Target, bacterial argininosuccinate lyase: MKTLISAALVLGALAVHSPAQAEDLEFLLYNDSSSDLVEFNISPASSGDWENDLLEGGYLAPGYEIGVDIADGLTTCIYDIRGIFADGSEAEDFGLNLCDLGEYTFTD

Starting nanobody binder, numbered sequentially: QVKLQESGGGLVQPGESLTLSCAVSVRLSDLNIVGWYRQAPGKQREMVASISIGGITDYLDSVKGRFTVSRDNTKNTVKLQMNSLKPEDTAIYYCNAKRKLPGASISYWGQGTQVTVSS

Predicted structure:
């Protein structure tokens, strides 16, 4: 029963590379829920599988934030996100535009 | 949960020195890059100094030669020695740690410590 709240943060990063060069995608992930986030996955929307847990077995406690920088070499903006929480709840957001995203918040 | 806690900030006169310390709740060997950012009022947060797990350092040009970043794996701390402080160094200083993963990196932030250099 976790809700995703997305906020756009305009970052002044400019692409200075060759045509079709992938850009890093940055956003802040904030846990404003009442439960620890114990797994966090991001995968390109074209992928059929979740990629590795970005928390690597750690957790993000309520009231804490981390910065996330995706540098997978792809040119897509469109990703899927999943969070798994210590209370057994799960939140997913499909088709998220990470090129426009500045902040991503889990809530109860 | 990676927790970062800064200490050592304060009010100093121009030309004086301060040492900032950052206590890290995980082994420093689990983090690829650790370092310091700062944010002055009305300005964007900027990288000041970083040190990689392999010992490679990087510095903001305006602090090169005056600031030294170091890590102490036995005390699990990251330090910033700030010498020859100037009023323009006044800012909130944040400890930062990065963990690099295939295709991504994760940044962790401390709460910040104020450094004020009086004019």

All structures and binding outcomes here are predictions from modeled complexes, not measurements.

## Mutant 1

Binder G54, in CDR2, has no steady target contact, while S105, in CDR3, forms a backbone hydrogen bond with target D69. Gain, loss or no change from G54D/S105T?

Prediction: Gain. This mutant becomes the parent.

T105 keeps the bond, and D54 stays off the target. Binder R99 loses its salt bridge to target E56, and G103 its backbone bond to target D72. The contacts do not explain the gain, though threonine's preference for extended backbones may suit pairing with the target strand.

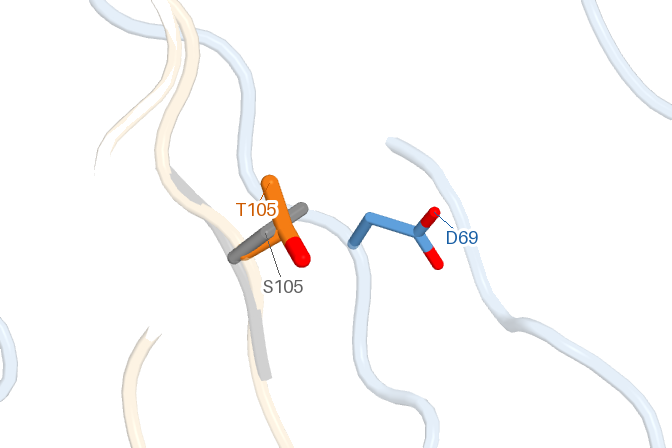
S105T beside target D69, with the old side chain gray, the new one orange and target residues blue. Throughout, dashed lines are the polar contacts of just the one model drawn; a bond that most other predictions lack is treated as absent in the text.

## Mutant 2

Binder L101, in CDR3, rests against target L54 and E56; S29 (CDR1) and K100 (CDR3) make no lasting contact. What would you expect S29F/K100L/L101F to do to binding, if anything?

Prediction: Probably strengthen it. All three edits carry forward.

F101 keeps both partners, F29 and L100 find none, and binder A104 now meets target L54. Better burial of that leucine may help, but no edit can be credited separately.

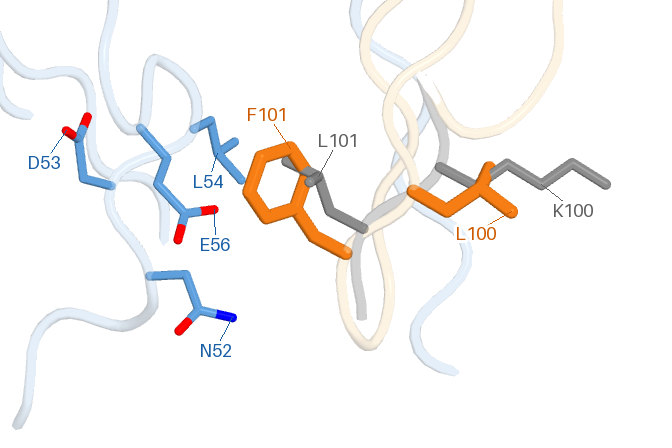
L101F and K100L with target N52, D53, L54 and E56.

## Mutant 3

Neither N32 nor V34, in the binder's CDR1, steadily touches the target. Any binding penalty or bonus from N32D/V34M?

Prediction: A bonus, making this the new parent.

The edited residues remain out of contact, but binder L28 reaches target G57, and framework Q1 adds a backbone hydrogen bond to target Y59 and contact with A61. The edits may act indirectly, adjusting how CDR1 sits against this target loop.

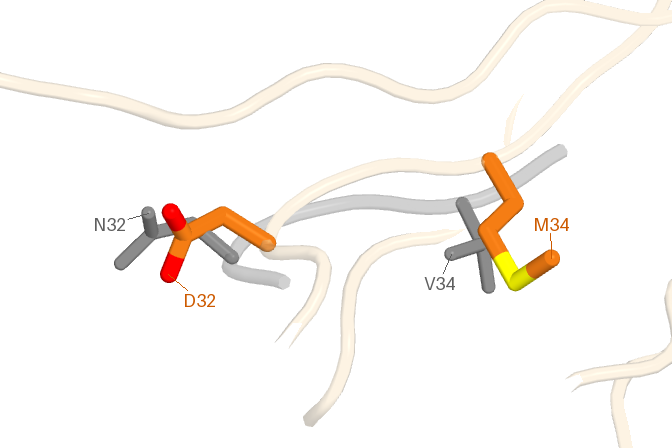
N32D and V34M, with no target residue near enough to draw.

## Mutant 4

In CDR3, F101 touches target L54, I106 nestles among target L54, I66 and V68, and S107 lies against target G67, bonding backbone to backbone. Is F101R/I106S/S107E beneficial, detrimental or neutral?

Prediction: Strongly detrimental. The parent stays.

No reliable binding pose emerges. A small, polar serine at 106 probably leaves the hydrophobic patch uncovered, although either new charge could also contribute.

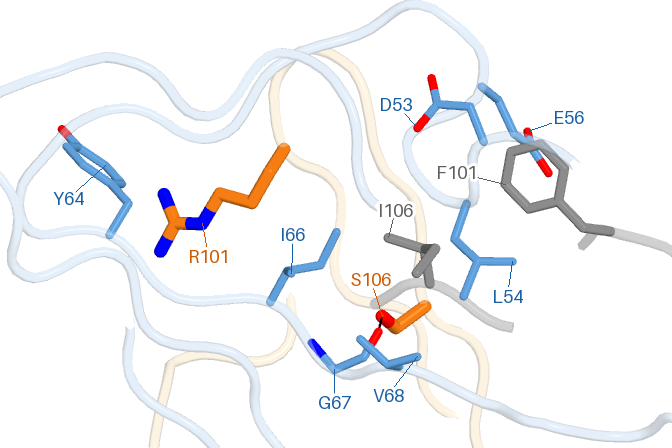
I106S and F101R with target residues including L54, E56, I66 and V68.

## Mutant 5

In the parent, F29 contacts target G57, I106 covers the hydrophobic patch, and S107 pairs with target G67. Does F29R/I106Y/S107V bind less or more avidly than the parent?

Prediction: Far less avidly, so the edits are dropped.

The binder cannot be placed with confidence. Tyrosine may be too bulky to fit at 106 while the backbones stay paired, but its effect is not isolated.

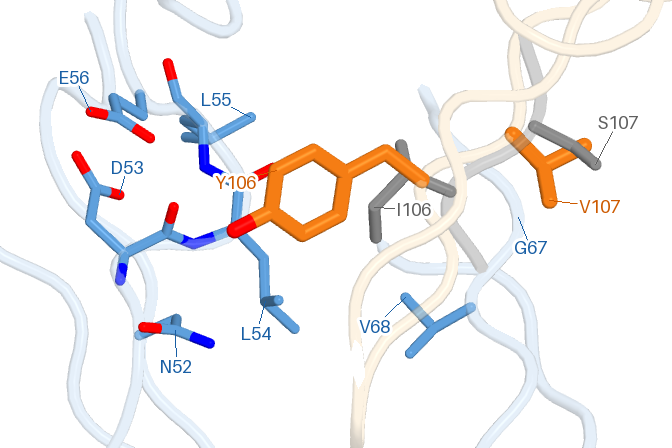
I106Y and S107V laid onto the parent's pose, near target L54, G67 and V68.

## Mutant 6

Binder L28 touches target G57, and I106 contacts target L54, I66 and V68. Gain, loss or no change from L28I/I106D?

Prediction: A large loss. The parent is kept.

The modeled complex is too uncertain to assign contacts. Burying aspartate's charge among hydrophobic side chains is costly, making I106D a likelier cause than the conservative L28I.

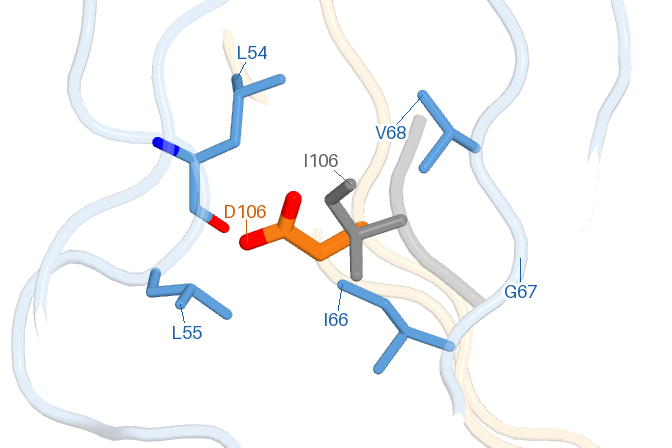
I106D superimposed on the parent's pose, near target L54, I66 and V68.

## Mutant 7

In CDR3, G103 shares a backbone hydrogen bond with target A71, and A104 leans on target L54. What would you expect G103K/A104N to do to binding, if anything?

Prediction: Probably little or nothing. The parent stays.

Both contacts survive. K103 adds a salt bridge to target E51 and touches target D72, while binder R99 and F101 gain packing against target E56 and N52, respectively. The cost of stripping water from polar groups may cancel these additions.

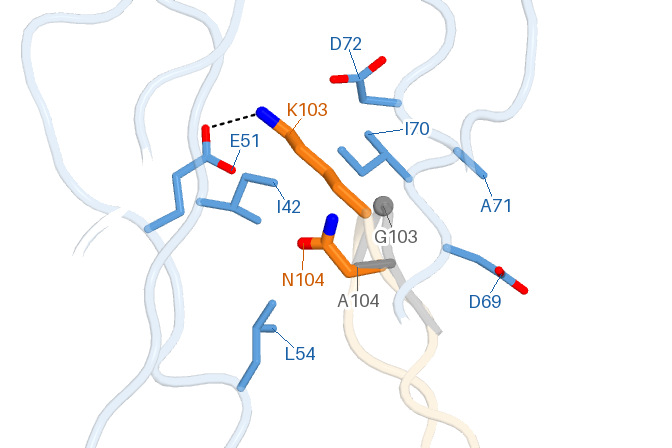
G103K and A104N with target E51, L54, A71 and D72.

## Mutant 8

Binder F101 sits against target L54, and T105 bonds to the backbone of target D69. Any binding penalty or bonus from restoring the starting residues with F101L/T105S?

Prediction: A penalty. Neither reversion is kept.

Both positions retain their contacts, but binder A104 loses target L54. That contact first appeared alongside F101, suggesting that the ring helps position the loop, though losing threonine may matter too.

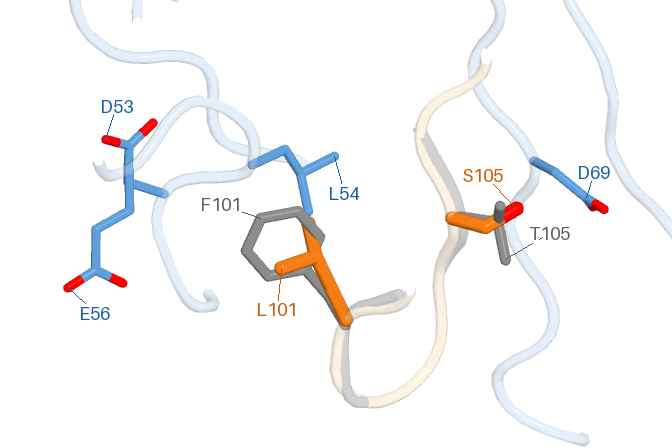
F101L and T105S with target D53, L54, E56 and D69.

## Mutant 9

Binder I106 covers the hydrophobic patch, and its CDR3 neighbor Y108 also touches target I66. Which label fits I106L/Y108F: beneficial, detrimental or neutral?

Prediction: Highly detrimental. The parent stands.

Although both edits are conservative, no dependable pose results. Leucine's different branching may fit poorly, or tyrosine's hydroxyl may matter; this pair cannot separate the two.

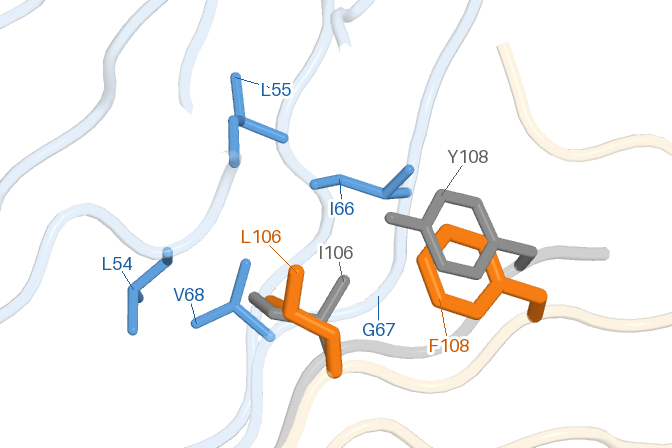
I106L and Y108F with target L54, I66 and V68.

## Mutant 10

Binder D54 has no steady partner, T105 pairs with target D69, and I106 meets target L54, I66 and V68. Does D54G/T105S/I106L bind less or more avidly than the parent?

Prediction: Much less avidly. The mutant is set aside.

The edited positions keep their contacts. Binder G103 regains its backbone bond to target D72, while Q1 loses target L60. These small shifts hardly explain the loss, although I106L is again a suspect.

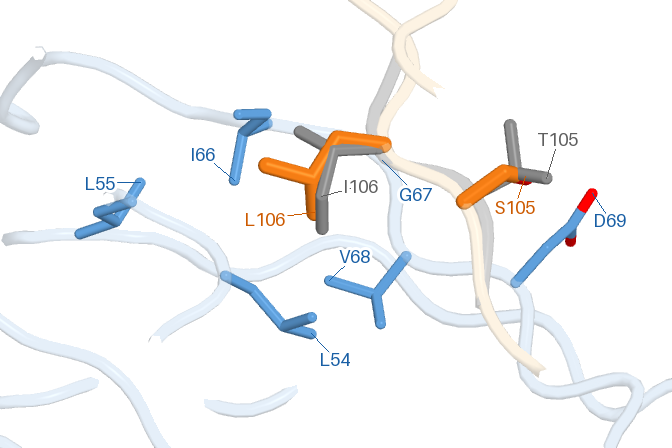
I106L and T105S with target L54, I66, V68 and D69.

## Mutant 11

Binder T105 holds target D69 through its backbone alone, beside I106 on the hydrophobic patch. Gain, loss or no change from T105R/I106M?

Prediction: Essentially no change, so the parent remains.

R105 keeps the backbone bond, lies against target D69, and forms salt bridges with target D24 and D69. M106 covers the same patch and reaches target F40. Flexible methionine may adapt to the site, or the salt bridges may offset a poorer fit.

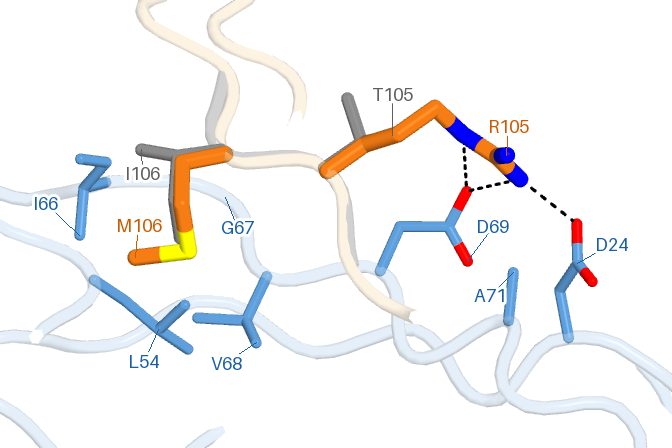
T105R and I106M with target D24, L54, I66, V68 and D69.

## Mutant 12

Binder I106 and Y108 share target I66, with I106 also touching target L54 and V68. What would you expect I106N/Y108F to do to binding, if anything?

Prediction: Probably weaken it greatly. The edits are discarded.

The model offers no trustworthy placement. Asparagine is near isoleucine in size, but its amide likely lacks hydrogen-bond partners on this patch. Y108F may share the blame.

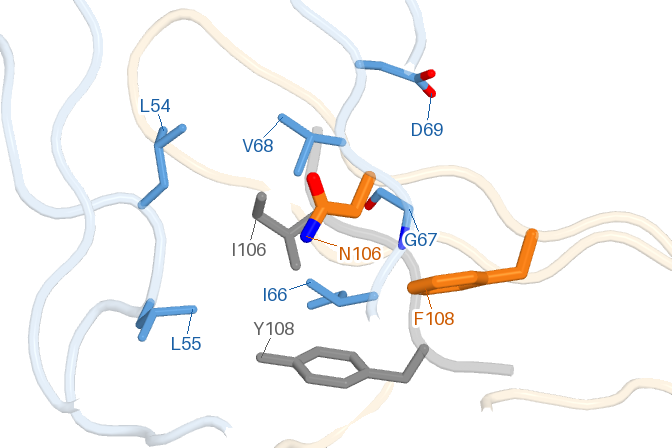
I106N and Y108F with target L54, I66 and V68.

## Mutant 13

Binder F29 touches target G57, while G103 and T105 make backbone bonds to target A71 and D69. Any binding penalty or bonus from F29N/G103A/T105S?

Prediction: A penalty. The parent is unchanged.

Both bonds persist, and A103 adds contact with target D72. However, binder positions 28 and 29 both lose target G57, and Q1 loses its backbone bond to target Y59 and its packing against A61. F29 may brace this edge of the interface, though the other edits could contribute.

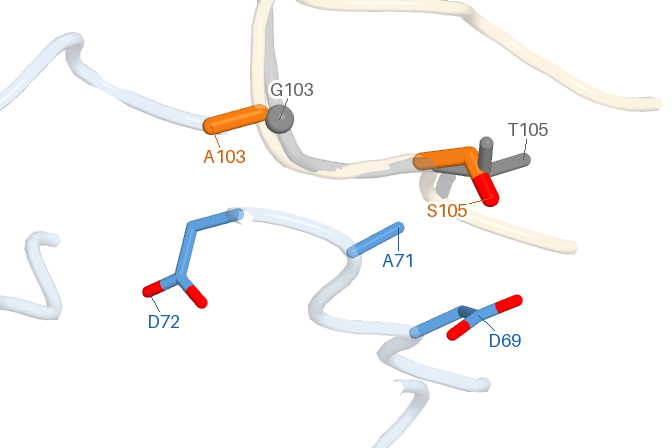
G103A and T105S with target D69, A71 and D72.

## Mutant 14

Binder A104 and I106 both touch target L54, and I106 extends to target I66 and V68. Is A104L/I106L beneficial, detrimental or neutral?

Prediction: Severely detrimental. Neither edit carries forward.

No convincing complex forms in the model. Both new side chains are hydrophobic, so shape is the likelier problem: crowding at 104, altered branching at 106, or both.

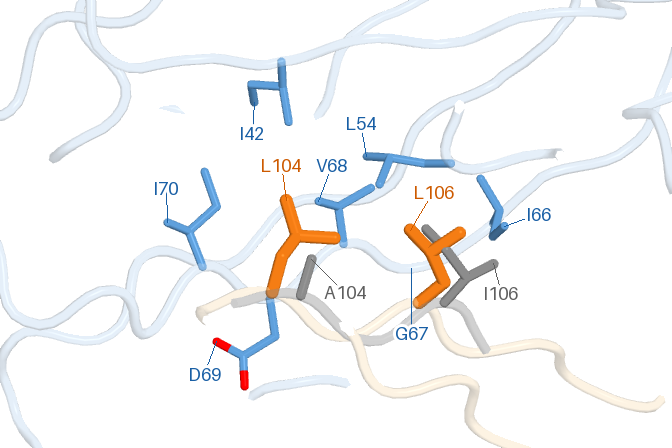
A104L and I106L with target I42, L54, I66, V68 and I70.

## Mutant 15

In CDR3, R99 hydrogen-bonds to the backbone of target E56, and S107 pairs with target G67. Does R99K/S107D bind less or more avidly than the parent?

Prediction: Far less avidly. The parent holds.

K99 has no steady contact, and binder Q1 no longer packs against target A61, while D107 keeps serine's contacts. Lysine may be unable to replace arginine's hydrogen bond, and the acidic target may repel the added aspartate.

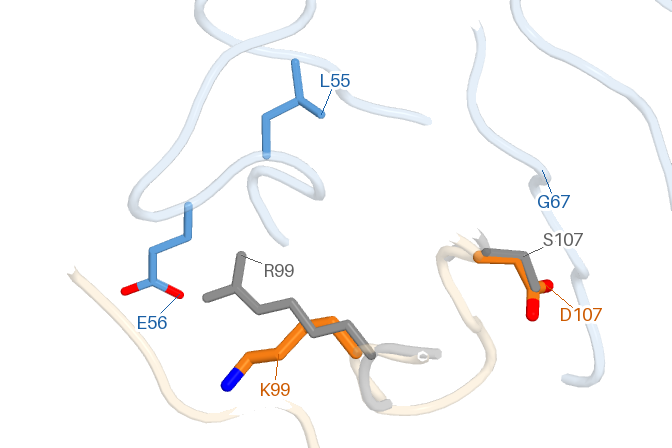
R99K and S107D with target L55, E56 and G67.

## Mutant 16

Binder T105 bonds to target D69, and I106 rests on target L54, I66 and V68. Gain, loss or no change from T105S/I106L?

Prediction: A large loss. The parent is retained.

These contacts all remain, and binder G103 adds a backbone bond to target D72, so contacts do not explain the result. T105S accompanies milder losses when I106 is intact, which points to leucine as the larger problem.

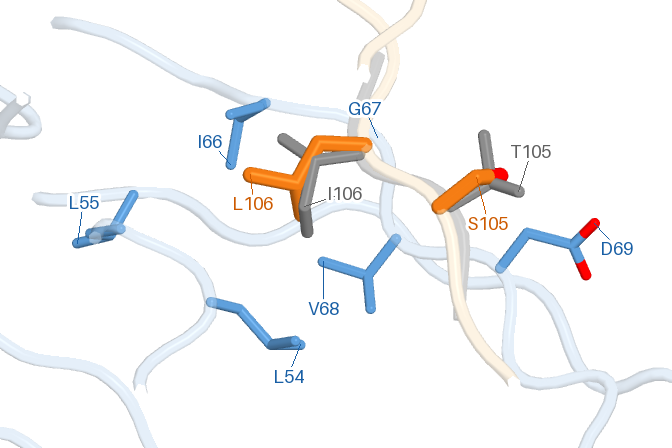
T105S and I106L with target L54, I66, V68 and D69.

## What the predictions favor

The best design is mutant 3, which carries S29F/N32D/V34M/G54D/K100L/L101F/S105T and is predicted to bind far better than the start, with a confidently modeled interface.

Its sequence: QVKLQESGGGLVQPGESLTLSCAVSVRLFDLDIMGWYRQAPGKQREMVASISIDGITDYLDSVKGRFTVSRDNTKNTVKLQMNSLKPEDTAIYYCNAKRLFPGATISYWGQGTQVTVSS

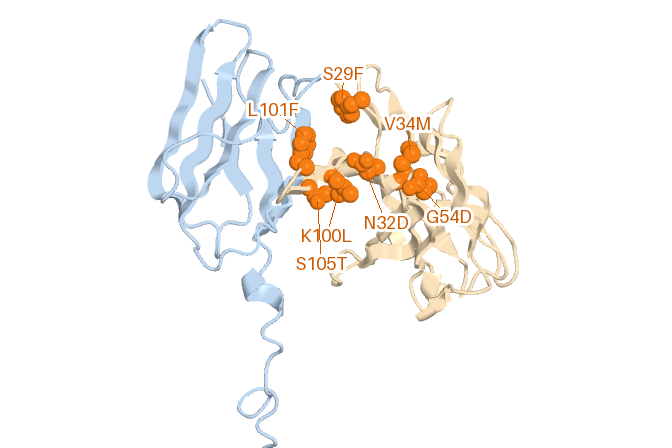
The final complex, with the target pale blue, the binder pale orange and side chains that differ from the start as orange spheres.

The predictions favor a CDR3 whose backbone at 103, 105 and 107 pairs with target A71, D69 and G67. Glycine, threonine and serine suit those positions. Binder I106 appears central, covering target L54, I66 and V68 with support from aromatic F101, small A104 and Y108. At the neighboring target loop, the favored arrangement has binder R99 bonding to target E56, hydrophobic L28 and F29 against target G57, and framework Q1 along target Y59 to A61. Binder Q1 and K3 also meet target Y64.

The predictions argue against polar, charged or aromatic residues at 106, and even against leucine. Only methionine, alongside T105R, holds level, although 106 is never edited alone. R99K/S107D is also best avoided. Extra salt bridges bring no net predicted gain, suggesting that this target rewards paired backbones and a precise hydrophobic fit more than added contacts.